Side-chain preferences of an antibody Fv modelled against a GIY-YIG domain

The surface this binder covers is a stretch of beta strand with helices on either side, where exposed hydrophobic side chains lie among charged ones. It belongs to a GIY-YIG domain-containing protein from Xanthobacteraceae, and the binder is an antibody Fv with a heavy and a light chain. All structures and outcomes described here come from computation, and none has been measured experimentally.

The target sequence is MSDSSELPCPWSAYLVECGDGSLYCGVAIDVERRMRDHATPKGARYVRGHGGVKRLLWSRPFASRGAALRAELRIKALPRRAKLDLAATGAMPGGWPE

The starting design is VH: EVKLEESGGGLVQPGGSMKLSCAASGFTFRYYNMDWVRQSPEKGLEWVAEIKASFLGGAIHYAESVKGRFTVSRDDSKSSVYLQMNSLRAEDTGIYYCSGPVMFYWGQGTLVTVSA VL: QVVLTQSPGIMSASPGEKVTITCSASSSVRSIYWFQQKPGTSPKLWIYSTSNLLSGVPARFRGSGSGTSYSLTISRMEAEDAATYYCQQDDSLPKTFGGGTKLEIK

Predicted structure:
Amino acid sequence: MSDSSELPCPWSAYLVECGDGSLYCGVAIDVERRMRDHATPKGARYVRGHGGVKRLLWSRPFASRGAALRAELRIKALPRRAKLDLAATGAMPGGWPE
Amino acid sequence: EVKLEESGGGLVQPGGSMKLSCAASGFTFRYYNMDWVRQSPEKGLEWVAEIKASFLGGAIHYAESVKGRFTVSRDDSKSSVYLQMNSLRAEDTGIYYCSGPVMFYWGQGTLVTVSA
Amino acid sequence: QVVLTQSPGIMSASPGEKVTITCSASSSVRSIYWFQQKPGTSPKLWIYSTSNLLSGVPARFRGSGSGTSYSLTISRMEAEDAATYYCQQDDSLPKTFGGGTKLEIK
Repeated sequence: MSDSSELPCPWSAYLVECGDGSLYCGVAIDVERRMRDHATPKGARYVRGHGGVKRLLWSRPFASRGAALRAELRIKALPRRAKLDLAATGAMPGGWPE
Repeated sequence: EVKLEESGGGLVQPGGSMKLSCAASGFTFRYYNMDWVRQSPEKGLEWVAEIKASFLGGAIHYAESVKGRFTVSRDDSKSSVYLQMNSLRAEDTGIYYCSGPVMFYWGQGTLVTVSA
Repeated sequence: QVVLTQSPGIMSASPGEKVTITCSASSSVRSIYWFQQKPGTSPKLWIYSTSNLLSGVPARFRGSGSGTSYSLTISRMEAEDAATYYCQQDDSLPKTFGGGTKLEIK
């Protein structure tokens, strides 16, 4: 195993509650850094426009960037109640994309 | 499976001190704010303190009734949150819960009895 | 701080009866959270941000309100709904809970 193998950081999908109560879904390799970015111009415009990050509701690592992006699309398609259920249980109806 | 387990409660005299612990598992602990909430027959549920995740500045907030007497802290490497209680009063008697993330999960609680 | 006043403190309802529990805030908040607690158990978050029923919450429950006036309604009381209900706000620090409403079945 080479020292380069210490680099694999899985992509994660995450769900954030904004200051105004809106929900935002995104992906990142470093969830903590991405949350800090949301307080700066590097962050999502939606998050800044909705009062910043109130709190992280949920996050999950995925096997690849593609899997995380597919998960993001599915989460974004959920109605608000289903997004909150996902945060509370960690479960996606029909399972997670590969 | 998310689990929260409080410990450290017991009997203590007025003016005494006690430290509560909450061990967490089943989620990435450092990402989330954690709360202490207590319950008594007289007052029902009463929020005690919050310690925010470090990316939110790690801010700590207390209920007015405990400010200056209680200190919350967290150790992300141990997935644990703590409540140091000093100058205890009879009215601090109750079941103490830790709760998070987002109060979706609550531990079973630990009983604190402050009695002479 | 924001004081939450729940009404009534205790009530009984027969099966099938409509139940309304109120939560009045001393100053305006953006939303209220509702918790259900049965004897010998930890509280459960029941309604998220005023009106969002969480997983496992029966559709007969409804949360509503804005500003200083909020309510939890059960369209038809069932025996399993007997519990104590607390409202909570986290819009202003310090976070505060209401005094609770003990709901009993007749």

Residues are numbered sequentially along each chain, without an antibody numbering scheme. Binder residues are marked heavy or light, and all others belong to the target. Each design is made from the best design so far and compared with it.

The first design carries light Y48->E. This framework tyrosine hydrogen-bonds to the target's E17 and R55 and rests against L84. The mutation is likely a major setback. The variant cannot be placed reliably on the target, so its contacts are unknown. Glutamate might seem a good partner for R55, but it removes the ring beside L84 and probably brings a negative charge close to E17.

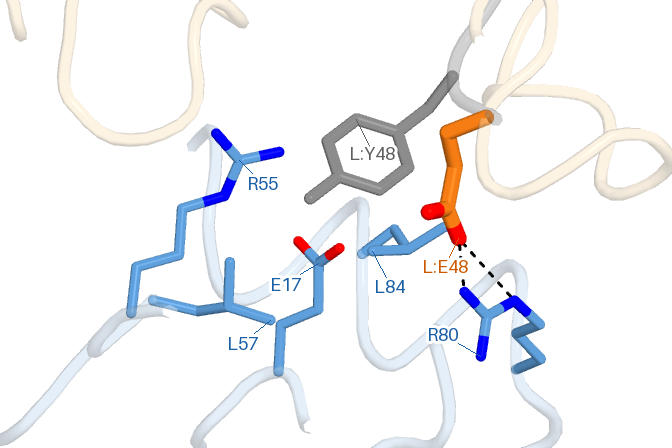
Light Y48->E near the target's E17, R55 and L84, with the old side chain in gray, the new one in orange and target residues in blue. These views use one predicted model apiece and draw its polar contacts as dashes; a bond that most other predictions lack is treated as absent in the text.

Heavy F55->G alters CDR-H2, where the phenylalanine lies against the target's M35 and L56. The variant's affinity is estimated to be far lower than that of the best design so far, and no dependable binding mode emerges. Glycine presumably leaves this hydrophobic patch uncovered and may also loosen the loop.

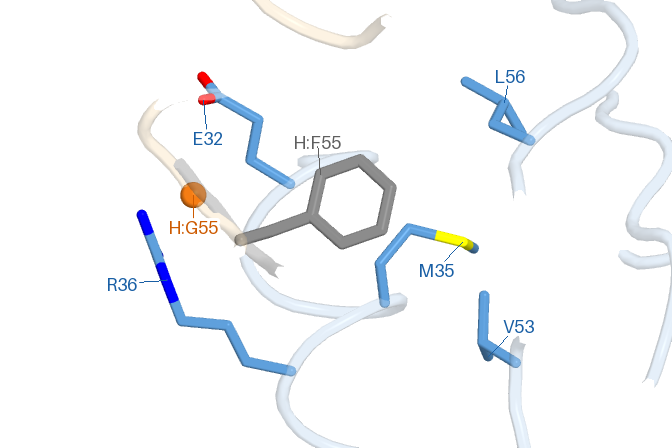
Heavy F55->G, laid onto the earlier design's pose, near the target's M35, V53 and L56.

Light R30->Y replaces a CDR-L1 arginine that hydrogen-bonds to the backbone of the target's G19. With it in place, the binder is predicted to underperform the best design so far. The tyrosine instead touches D20 and bonds to its backbone. A flexible, positive side chain may suit this acidic loop better than a neutral ring.

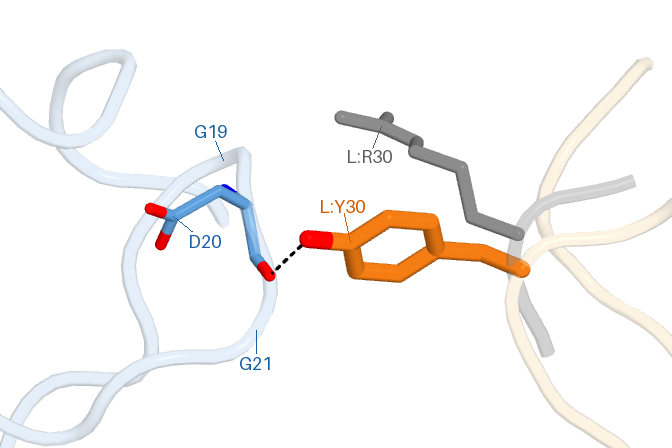
Light R30->Y beside the target's G19, D20 and G21.

The next design combines heavy F55->W, at the ring that covers the target's M35 and L56, with light Y33->N, at a CDR-L1 tyrosine hydrogen-bonded to R55. The pair is likely a severe setback, and the modelled complex is too uncertain to interpret. Tryptophan may be too bulky, or asparagine too short to reach R55, but the two effects cannot be separated.

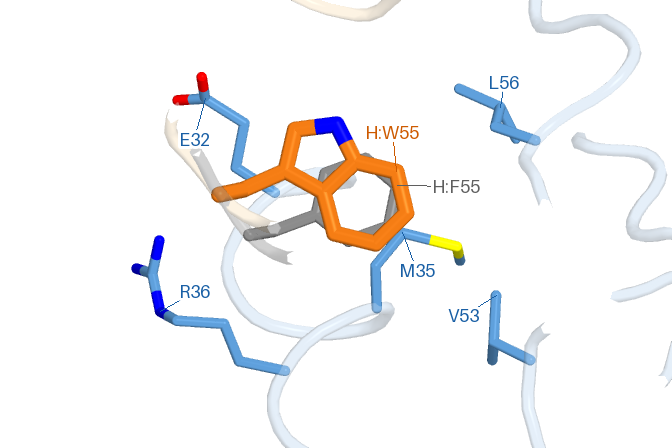
Heavy F55->W near the target's E32, M35 and L56.

Heavy L56->W changes a CDR-H2 leucine that only grazes the target's V53, K54 and R55. The estimated affinity falls far below that of the best design so far, and the variant finds no convincing position on the target. Slight contact need not mean spare room, and a large, rigid indole may not fit here.

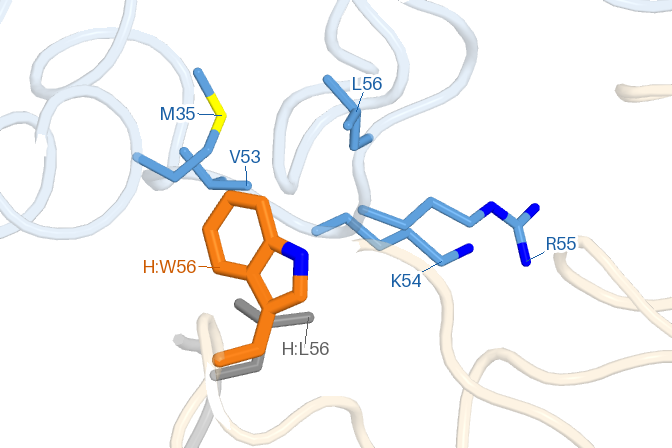
Heavy L56->W, laid onto the earlier design's pose, near the target's V53, K54 and R55.

Heavy L56->M replaces the same leucine at the edge of the target's V53, K54 and R55. With methionine in place, the binder is predicted to outperform the best design so far, and the mutation is carried forward. The new side chain only brushes V53 and K54, so the contacts do not explain the gain. An unbranched, flexible chain may simply settle more easily than leucine or tryptophan.

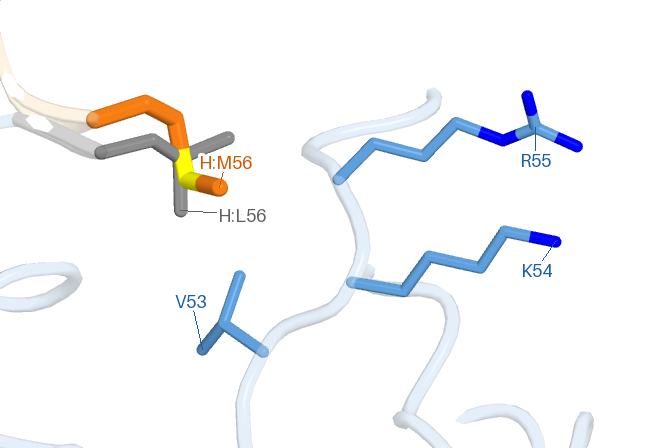
Heavy L56->M beside the target's V53, K54 and R55.

Heavy R30->S and heavy Y32->F come together in CDR-H1. The arginine forms a salt bridge with the target's E32, while the tyrosine lies along L56, L57 and W58 and hydrogen-bonds to the backbone of S59. The combination is likely a setback. Serine offers E32 a hydrogen bond in place of the salt bridge, and phenylalanine keeps the packing but cannot bond to S59. Either loss could be responsible, and a new hydrogen bond from light S49 to R80 apparently does not compensate.

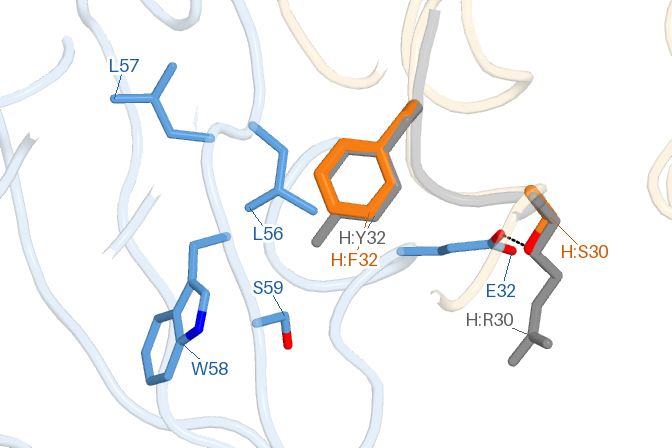
Heavy R30->S and heavy Y32->F with the target's E32, L56, L57, W58 and S59.

Heavy Y31->I replaces the CDR-H1 ring that contacts the target's V31, E32, L56 and S59. This variant's affinity is estimated to be much lower than that of the best design so far. Isoleucine reaches only L56. Heavy Y32 also loses its contact with L56 and its bond to the S59 backbone, and heavy S54 its bond to E32, although heavy F55 gains contact with E32 and light N52 with R80. A broad ring at heavy position 31 probably both covers the patch and steadies its neighbours.

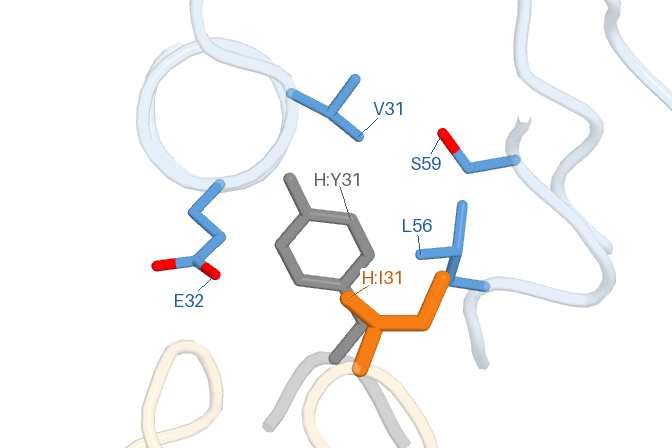
Heavy Y31->I among the target's V31, E32, L56 and S59.

Heavy F104->M concerns CDR-H3, where the phenylalanine sits on the target's helical A87 and A88. With this mutation, the binder is expected to do far worse than the best design so far. Methionine still touches both alanines, and light Y33 gains a bond to E17, but the links from heavy S54 to E32, heavy F55 to L56 and light Y48 to R55 disappear. These scattered changes suggest that the rigid ring helps set how the whole Fv sits.

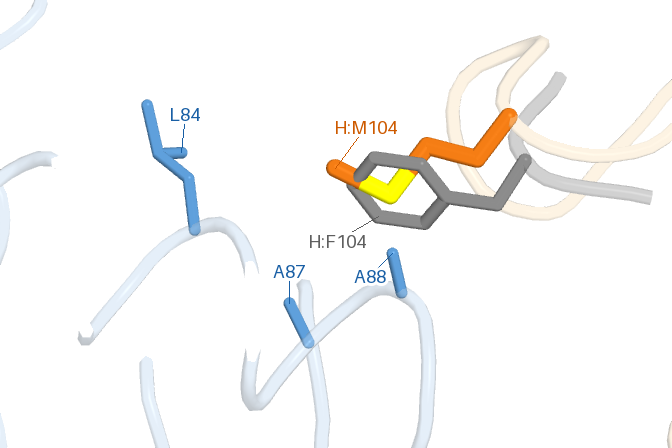
Heavy F104->M near the target's L84, A87 and A88.

Heavy F104->Y adds a hydroxyl to the same ring over the target's A87 and A88. This is likely a large setback, with no trustworthy model of the complex. The hydroxyl may lack room or a polar partner. Taken with the methionine result, this suggests that the site needs both the shape and the nonpolar character of phenylalanine.

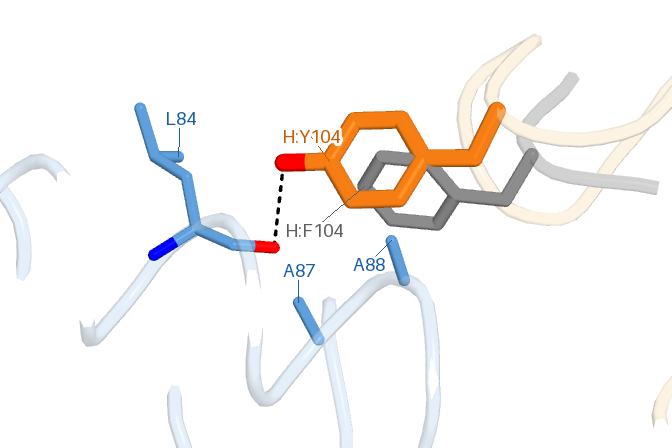
Heavy F104->Y near the target's L84, A87 and A88.

Light N52->T changes a CDR-L2 asparagine that touches the target's L84. The variant's affinity is estimated to exceed that of the best design so far, and the mutation is kept alongside heavy M56. Threonine retains L84 and adds contact with R81. Its methyl group plausibly suits the leucine and the aliphatic stem of the arginine better than an amide does.

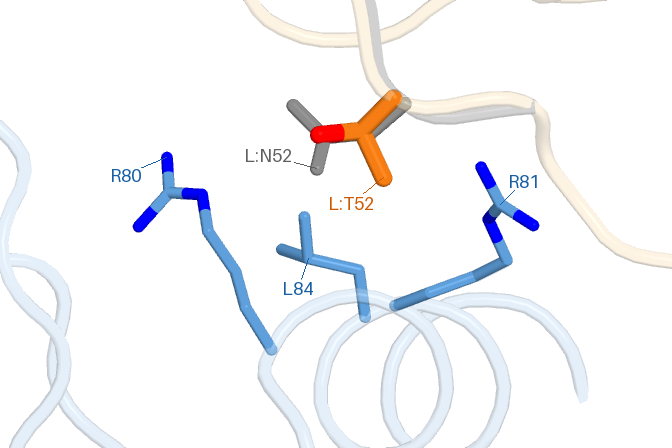
Light N52->T beside the target's R80, R81 and L84.

Light Y48->G removes the framework side chain that bonds to the target's E17 and R55 and meets L84. With glycine in place, the binder is predicted to fall well short of the best design so far. The position makes no persistent contact. Light Y33 picks up a bond to E17, but heavy R30 loses its packing against E32 and heavy S54 its bond to that residue. As with glutamate, the likely cause is the loss of a side chain that serves polar and hydrophobic partners at once.

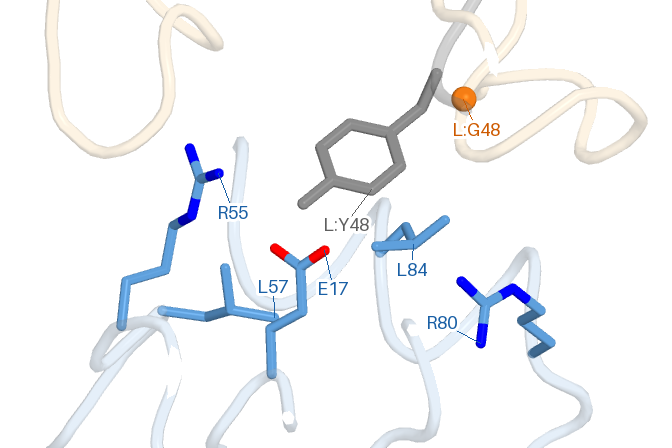
Light Y48->G near the target's E17, R55 and L84.

Heavy F55->K replaces the ring that now contacts the target's M35, V53 and L56. The mutation is likely a serious setback, and the binder's position becomes uncertain. Lysine could in principle pair with nearby E32, but a thin, charged chain is probably a poor cover for a hydrophobic patch.

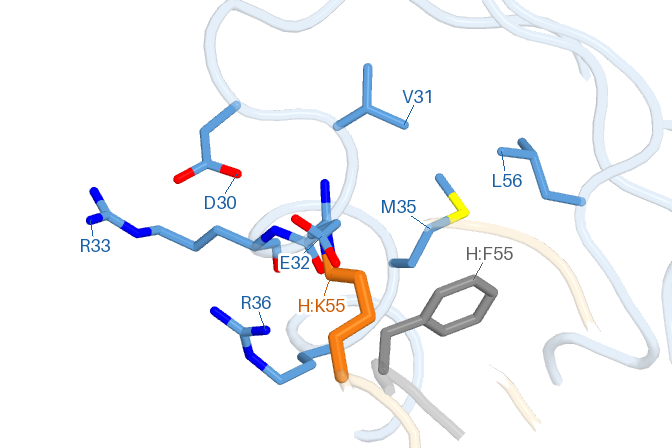
Heavy F55->K, laid onto the earlier design's pose, near the target's E32, M35, R36 and L56.

Heavy Y31->F is paired with heavy V102->A. The tyrosine contacts the target's V31, E32, L56 and S59, and the CDR-H3 valine touches R55 and L57. The variant's affinity is estimated to be higher than that of the best design so far, and both mutations are carried forward. Phenylalanine keeps all of the tyrosine's partners, unlike isoleucine, which suggests that the ring matters more than the hydroxyl. Alanine retains R55 and gives up L57. The contacts do not account for the gain, and neither mutation can be credited alone.

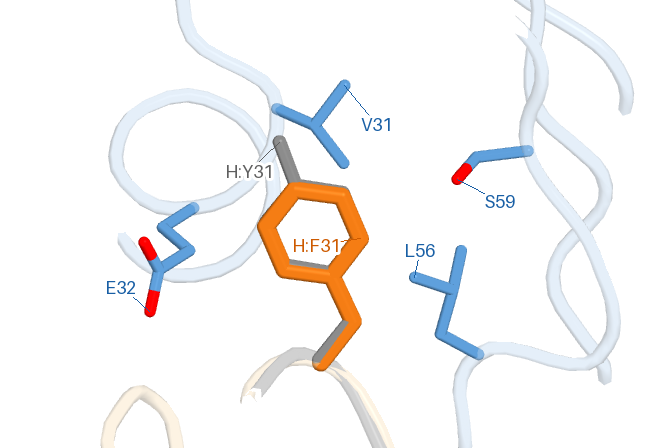
Heavy Y31->F among the target's V31, E32, L56 and S59.

Heavy Y32->L replaces the tyrosine that runs along the target's L56, L57 and W58 and hydrogen-bonds to S59, including its backbone. With leucine in place, the binder is predicted to underperform the best design so far by a wide margin. Leucine holds no stable contact, and heavy F55 loses touch with V53. Since phenylalanine preserved the packing here, an aromatic ring seems necessary to reach the strand, with the hydroxyl supplying the link to S59.

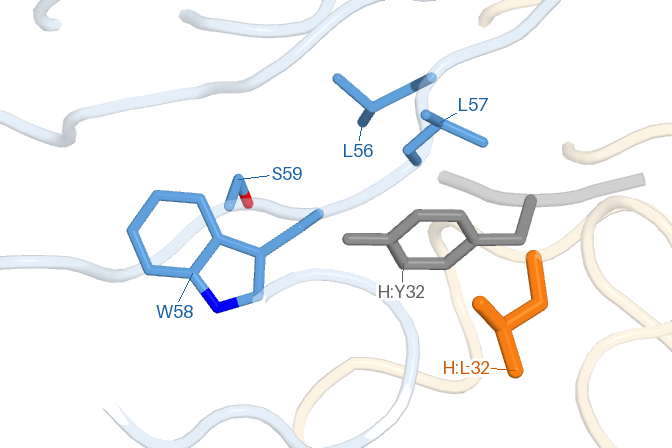
Heavy Y32->L near the target's L56, L57, W58 and S59.

The best design overall carries heavy Y31->F, heavy L56->M, heavy V102->A and light N52->T. It is predicted to bind far better than the starting design, and its interface is modelled with confidence.

Its sequence is VH: EVKLEESGGGLVQPGGSMKLSCAASGFTFRFYNMDWVRQSPEKGLEWVAEIKASFMGGAIHYAESVKGRFTVSRDDSKSSVYLQMNSLRAEDTGIYYCSGPAMFYWGQGTLVTVSA VL: QVVLTQSPGIMSASPGEKVTITCSASSSVRSIYWFQQKPGTSPKLWIYSTSTLLSGVPARFRGSGSGTSYSLTISRMEAEDAATYYCQQDDSLPKTFGGGTKLEIK

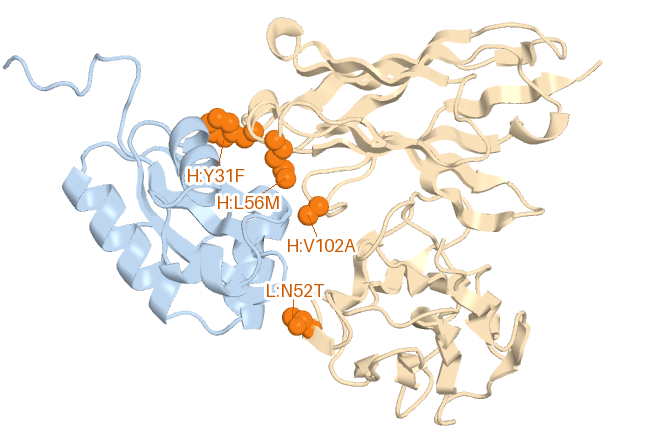
The whole final complex, with the target in pale blue, the binder in pale orange and the side chains that differ from the start as orange spheres.

Against this target, the predictions favor an interface carried by aromatic side chains. Heavy F31, Y32 and F55 surround the target's L56, with phenylalanine or tyrosine acceptable at heavy 31 and tyrosine preferred at heavy 32, where it bonds to S59. Heavy F104 covers A87 and A88, and light Y48 joins E17, R55 and L84. Around these, the favored design keeps heavy R30 against E32, light R30 at the G19 loop and light Y33 at R55, along with the untested salt bridges from light D90 to K54 and R55.

The predicted gains come from modest changes: a flexible methionine at heavy 56, a threonine at light 52 and, as a pair, phenylalanine at heavy 31 with alanine at heavy 102. The predictions argue against replacing the central rings with glycine, aliphatic or charged residues, against a hydroxyl at heavy 104, and against bulky rings at heavy 56 or light 30.